Antibody mutations at the surface of a HicB-like antitoxin

A surface that mixes acidic side chains, nonpolar patches and exposed backbone poses a chemical problem: a binder must cover the nonpolar parts without stranding polar groups away from water. The target here, a HicB-like antitoxin domain-containing protein from Bacillota, presents such a surface to an antibody Fv.

Target sequence: MKKDCYVYPAIFTYEDDGISVEFPDLPGCLTCADTTEEAIKMAKEALGLHLYGIEEENETLPVASNIRDLSLEKNQIPILIDIEF

Starting antibody: VH: QVQLQESGPGLVKPSQTLSLTCSFSGFSLSTSGVGVGWIRQPSGKGLEWLAHIWSQNYKFYNPSLKSRLTISKDTSKNQVSLKITSVTAADTAVYFCAHLGDSRGSFDYWGQGTLVTVSS VL: DIQMTQSTSSLSASVGDRVTITCRASQSINKLLNWYQQKPGKAVKLLIYKASNLQSGVPSRFSGSGSGTDYTLTISSLQQEDFATYFCQQSFYSRLTFGQGTKLEIK

All structures and effects on binding described here are computed, not measured in a laboratory. H: and L: mark the antibody's heavy and light chains, unprefixed residues belong to the target, and numbering is sequential along each chain. Each design is made from the template, the best design so far, and its mutations carry forward only where stated.

1. Does L:N30G leave predicted binding better or worse than the template's? Result: Far worse. In CDR-L1, L:Asn30 hydrogen-bonds to Thr31 and the Cys32 backbone and rests against Met42. Glycine has no side chain for these contacts, which may explain why no reliable complex emerges.

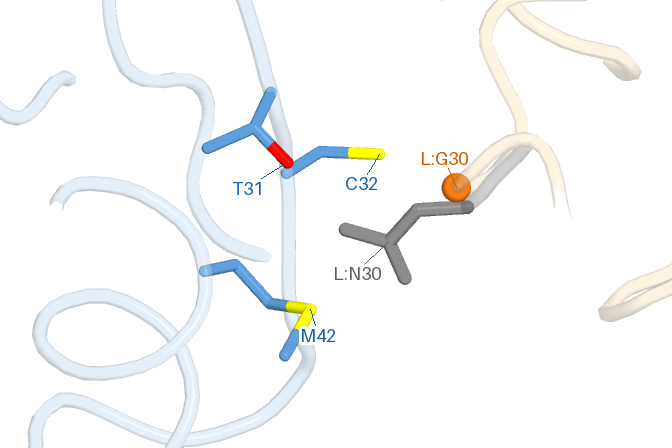
L:N30G near Thr31, Cys32 and Met42, with the old residue gray, the new one orange and target residues blue. Here and below, any dashes link polar atoms that lie close in one sampled model; the text counts only contacts that most of the models share.

2. Claim: H:W54V improves predicted binding. Agree or disagree? Result: Disagree; it is far worse. H:Trp54 in CDR-H2 lies against Pro27 and Gly28. The variant cannot be placed with confidence, and valine is probably too small to cover this loop as the broad indole does.

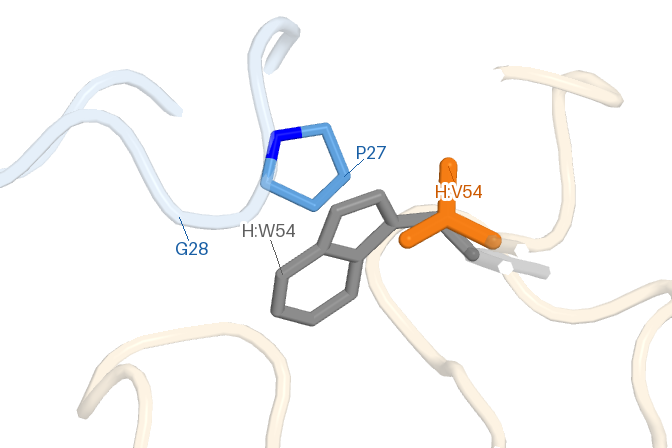
H:W54V beside Pro27 and Gly28.

3. Is H:Q56Y with L:L32M positive, negative or null for predicted affinity? Result: Strongly negative. H:Gln56 in CDR-H2 touches Pro27, while L:Leu32 in CDR-L1 meets Leu30 and Thr31. The variant's binding geometry is uncertain, and neither mutation can be blamed separately.

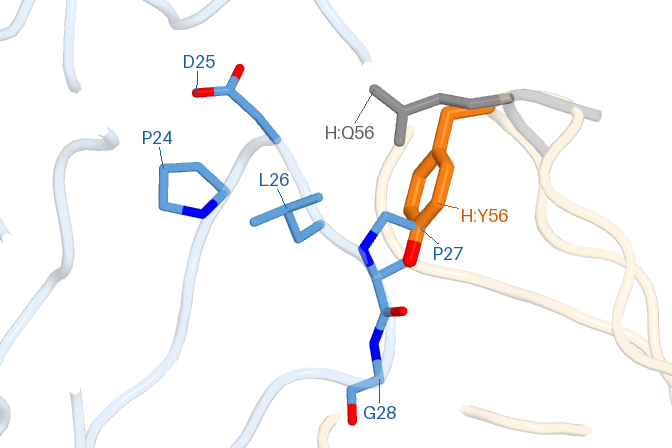
H:Q56Y beside the target stretch from Pro24 to Gly28.

4. Any predicted binding penalty from H:K59D? Result: None; it is a bonus, and this design becomes the template. H:Lys59 in CDR-H2 only grazes Glu57 and Glu59, whereas aspartate hydrogen-bonds to Glu59 through its own backbone. That bond may outweigh the nearby like charges and a lost bond between L:Lys50 and Ser20, though the contacts do not fully explain the gain.

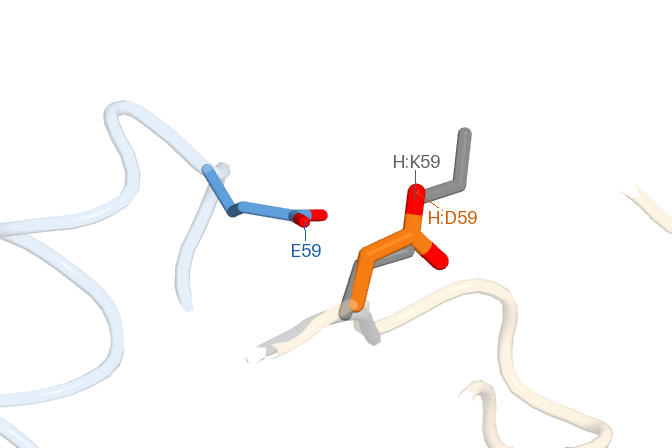
H:K59D beside Glu59.

5. Is binding expected to be better or worse with L:L32K? Result: Far worse. Leucine's fit against Leu30 and Thr31 gives way to an uncertain complex. Lysine probably brings a charge into a spot that suits hydrocarbon.

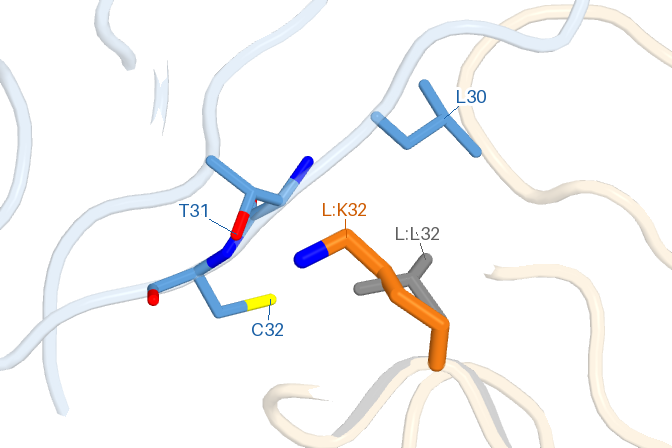
L:L32K near Leu30, Thr31 and Cys32.

6. Claim: L:S52D makes a better predicted binder. Agree or disagree? Result: Disagree; it is much worse. L:Ser52 in CDR-L2 just brushes Asp17. Repulsion between two aspartates is plausible, but there is no dependable structure of the variant to show it.

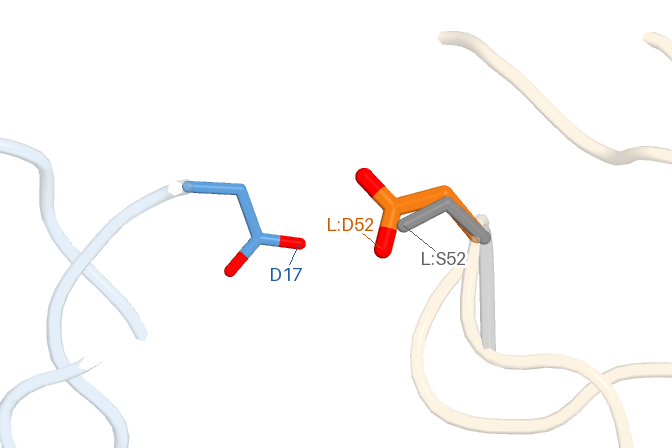
L:S52D beside Asp17.

7. How does H:G33R with L:N53R rate for predicted affinity: positive, negative or null? Result: Positive, and both join the template. Neither original residue has a lasting target contact. H:Arg33 in CDR-H1 forms a salt bridge with Glu22, hydrogen-bonds to the backbone of Phe23 and Pro24, and leans on Pro24. L:Arg53 in CDR-L2 pairs with Glu15 and Asp17 and hydrogen-bonds to Ser20. Bonds also return from H:Asp102 to the Gly28 backbone and from L:Lys50 to Ser20. Long, positive side chains seem to suit these acidic patches, but the credit belongs to the pair.

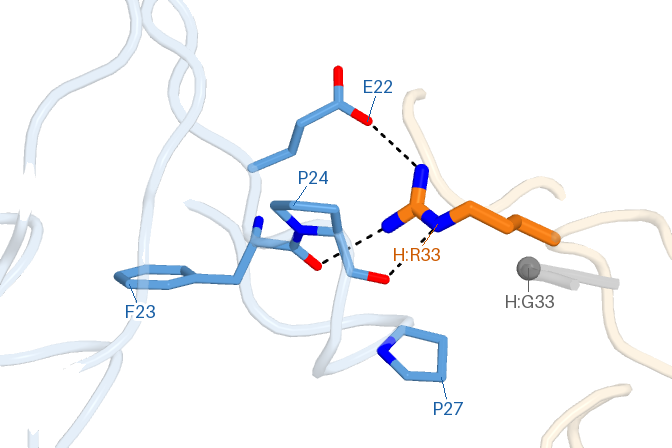
H:G33R near Glu22, Phe23, Pro24 and Pro27.

8. Does L:L32T carry a predicted binding penalty? Result: Yes. Threonine still touches Leu30 and Thr31, while L:Asn30 trades a hydrogen bond to Glu45 for contact with Met42. A shorter, more polar side chain probably covers this patch less well than leucine.

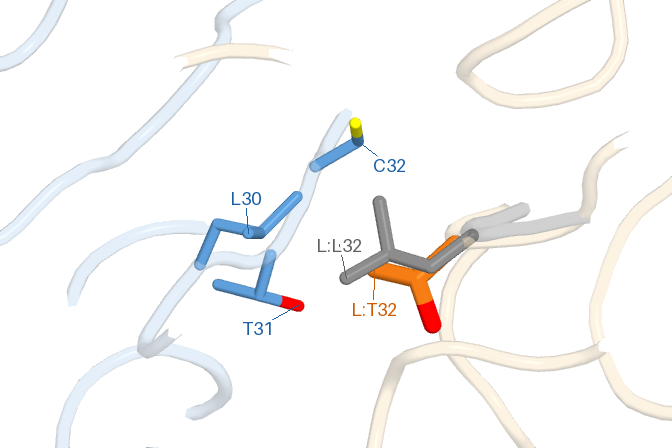
L:L32T near Leu30, Thr31 and Cys32.

9. Does H:F60Y leave modelled binding better or worse? Result: Worse. H:Phe60 in CDR-H2 lies against Ile54 and Glu57. Tyrosine keeps Ile54 and hydrogen-bonds to His50 but loses Glu57, and L:Asn30 again exchanges Glu45 for Met42. The added bond may not repay the cost of taking a hydroxyl out of water.

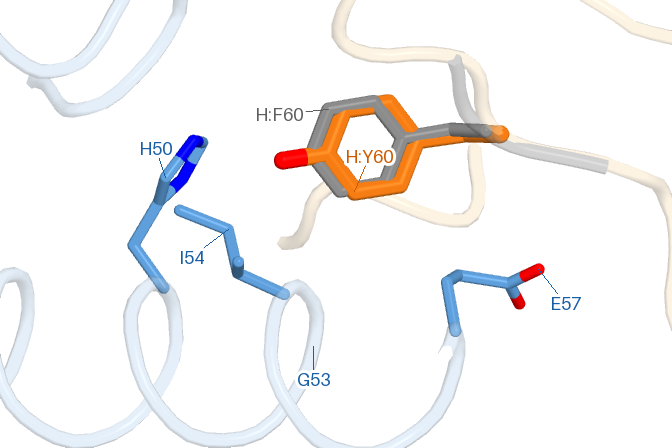
H:F60Y near His50, Gly53, Ile54 and Glu57.

10. Claim: H:F60N beats the template in predicted binding. Agree or disagree? Result: Disagree; it is worse. Asparagine holds neither Ile54 nor Glu57, and H:Arg33 loses its bonds to the target backbone. A small amide seems a poor substitute for a nonpolar ring against this helix.

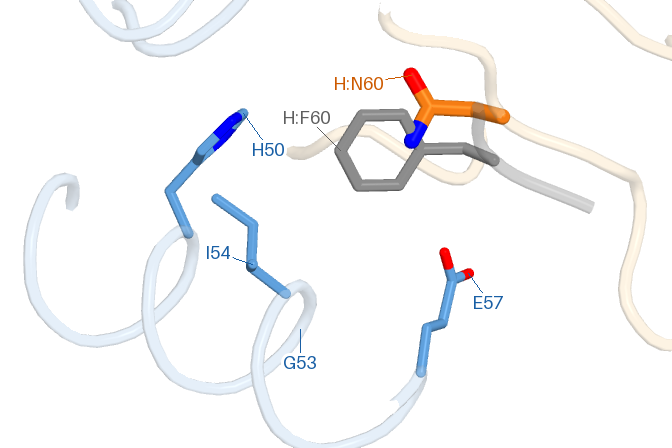
H:F60N near His50, Gly53, Ile54 and Glu57.

11. On the current template, is L:N30G positive, negative or null for computed affinity? Result: Positive, and it is carried forward. Asparagine's hydrogen bonds to Thr31 and Glu45 give way to a backbone-to-backbone bond with Cys32. L:Lys31 gains contact with Cys32, and L:Phe92 with Thr31 and Met42, although H:Arg33 loses its bond to Phe23. Glycine may let the loop settle closer. The same mutation fares far worse in design 1, so its value apparently depends on the mutations adopted since.

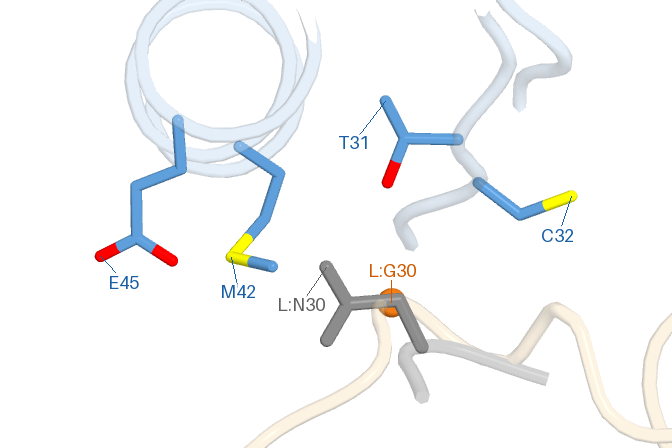
L:N30G near Thr31, Cys32, Met42 and Glu45.

12. Any expected binding penalty from L:Y93L? Result: Yes, a large one. L:Tyr93 in CDR-L3 rests on Leu49, and the variant has no trustworthy placement. Nonpolar character alone seems insufficient without the ring's reach and shape.

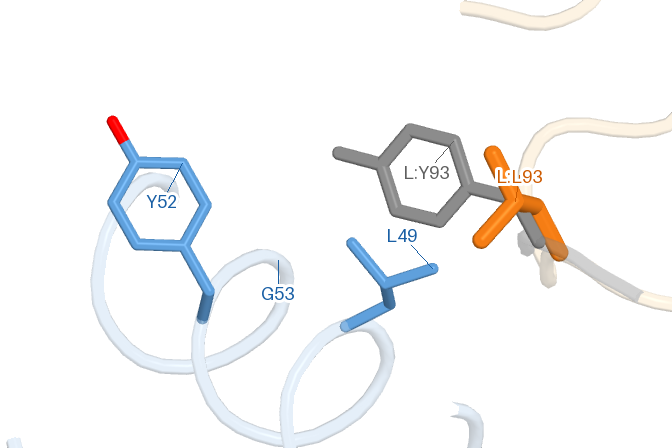
L:Y93L near Leu49, Tyr52 and Gly53.

13. Is predicted binding better or worse after L:K50E? Result: Far worse. L:Lys50 in CDR-L2 hydrogen-bonds to Ser20 and touches Cys32. Glutamate's contacts are unresolved, but reversing the charge probably sets it against an already acidic surface.

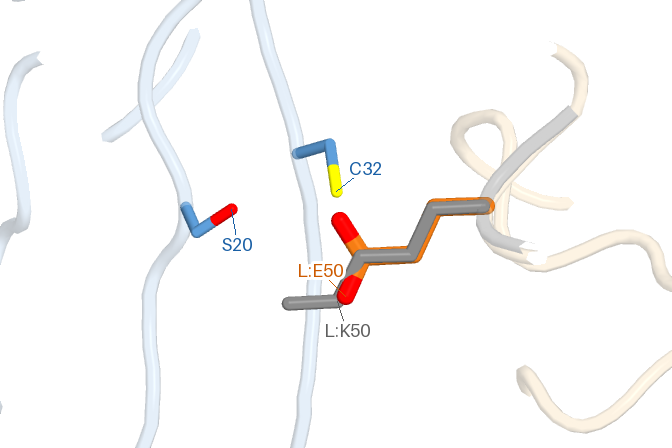
L:K50E beside Ser20 and Cys32.

14. Claim: H:F60H with L:R53Y improves modelled binding. Agree or disagree? Result: Disagree; it is far worse. Histidine puts a more polar ring where phenylalanine meets Ile54 and Glu57, and tyrosine cannot reproduce arginine's salt bridges to Glu15 and Asp17. No convincing complex emerges, and either mutation or both could be responsible.

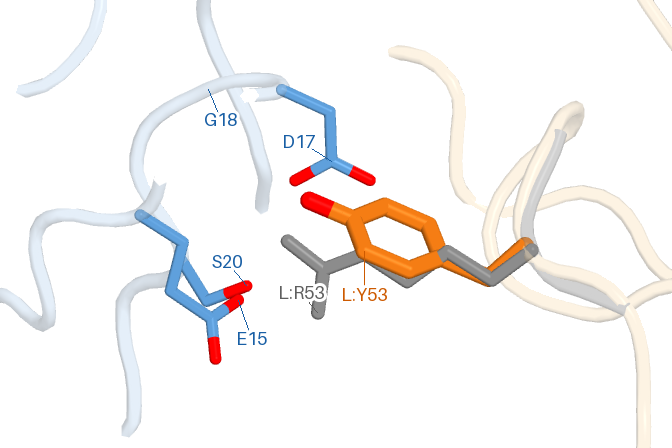
L:R53Y near Glu15, Asp17, Gly18 and Ser20.

15. Is L:R95H positive, negative or null for predicted affinity? Result: Null, most likely, so the template stays. L:Arg95 in CDR-L3 forms a salt bridge with Glu56, whereas histidine only skims Glu56 and Glu57. H:Phe60 also shifts from Glu57 to Gly53. The bridge seems to add little, perhaps because water competes for both charges.

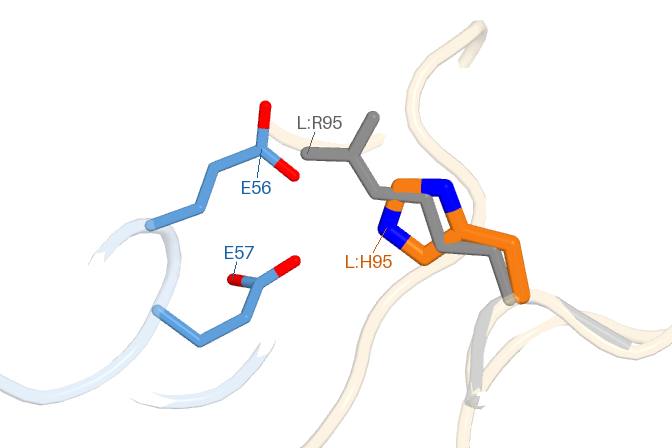
L:R95H beside Glu56 and Glu57.

16. Any computed binding penalty from H:R33S with H:F60N? Result: Yes, a heavy one. Serine gives up arginine's hold on Pro24, while asparagine loses Ile54 and scarcely reaches Glu57. H:Tyr58 loses contacts with Glu59 and Thr60, and H:Asp59 loses its backbone bond and sits near the like-charged Glu57. The disturbance appears to spread along CDR-H2, though each mutation's share is unknown.

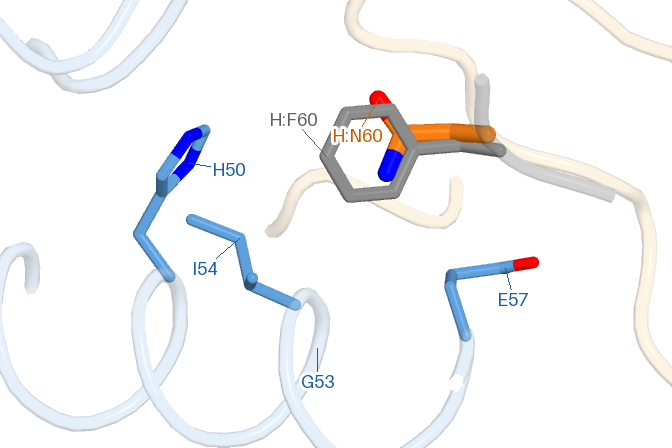
H:F60N with His50, Gly53, Ile54 and Glu57.

17. Does L:F92L leave expected binding better or worse? Result: Far worse. L:Phe92 in CDR-L3 nestles among Thr31, Met42, Glu45, Ala46 and Leu49. The variant's position on the target is uncertain, and leucine probably cannot span this space between strand and helix.

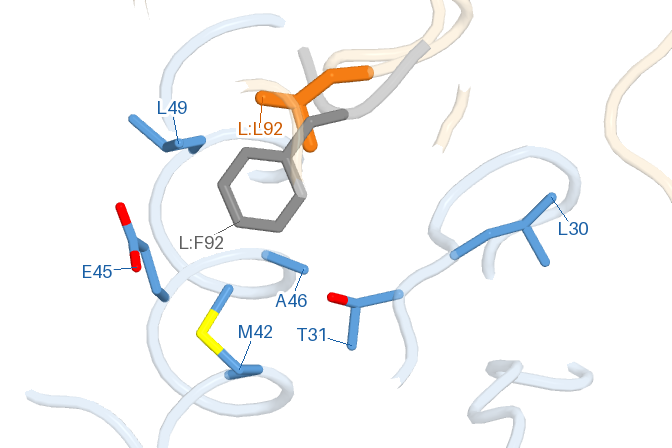
L:F92L among Leu30, Thr31, Met42, Glu45, Ala46 and Leu49.

18. Claim: H:R33L gives a better predicted binder. Agree or disagree? Result: Disagree; it is far worse. Arginine lies against Pro24 and hydrogen-bonds to its backbone, while leucine makes no lasting contact. Like glycine and serine, it seems to lack the necessary combination of reach and hydrogen-bond donors.

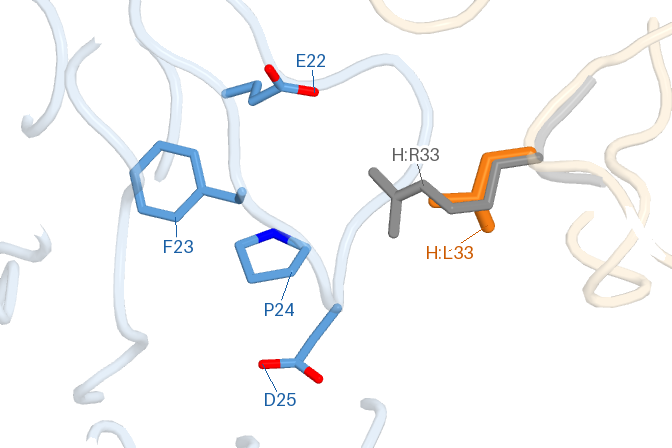
H:R33L near Glu22, Phe23, Pro24 and Asp25.

The best overall is design 11, carrying H:G33R, H:K59D, L:N30G and L:N53R. Its interface is modelled with confidence, and it is predicted to bind far better than the starting antibody.

Final antibody: VH: QVQLQESGPGLVKPSQTLSLTCSFSGFSLSTSRVGVGWIRQPSGKGLEWLAHIWSQNYDFYNPSLKSRLTISKDTSKNQVSLKITSVTAADTAVYFCAHLGDSRGSFDYWGQGTLVTVSS VL: DIQMTQSTSSLSASVGDRVTITCRASQSIGKLLNWYQQKPGKAVKLLIYKASRLQSGVPSRFSGSGSGTDYTLTISSLQQEDFATYFCQQSFYSRLTFGQGTKLEIK

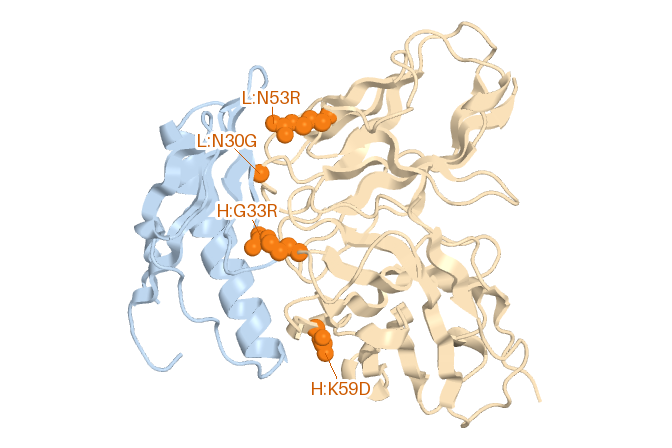
The final complex, with the target pale blue, the antibody pale orange and side chains that differ from the start as orange spheres.

The predictions favor aromatic rings over this target's nonpolar patches: H:Trp54 on Pro27 and Gly28, H:Phe60 on Ile54, and L:Phe92 and L:Tyr93 around Leu49, supported by the aliphatic L:Leu32 on Leu30. They also favor long, positive hydrogen-bond donors, with H:Arg33 reaching the Pro24 backbone, L:Lys50 reaching Ser20, and L:Arg53, never tested alone, pairing with Glu15 and Asp17. Backbone bonds from H:Asp59 and L:Gly30 appear useful, though glycine helps only in the template carrying the other adopted mutations. The predictions argue against shrinking the rings, adding polarity at H:Phe60 or L:Leu32, and placing acids at L:Lys50 or L:Ser52.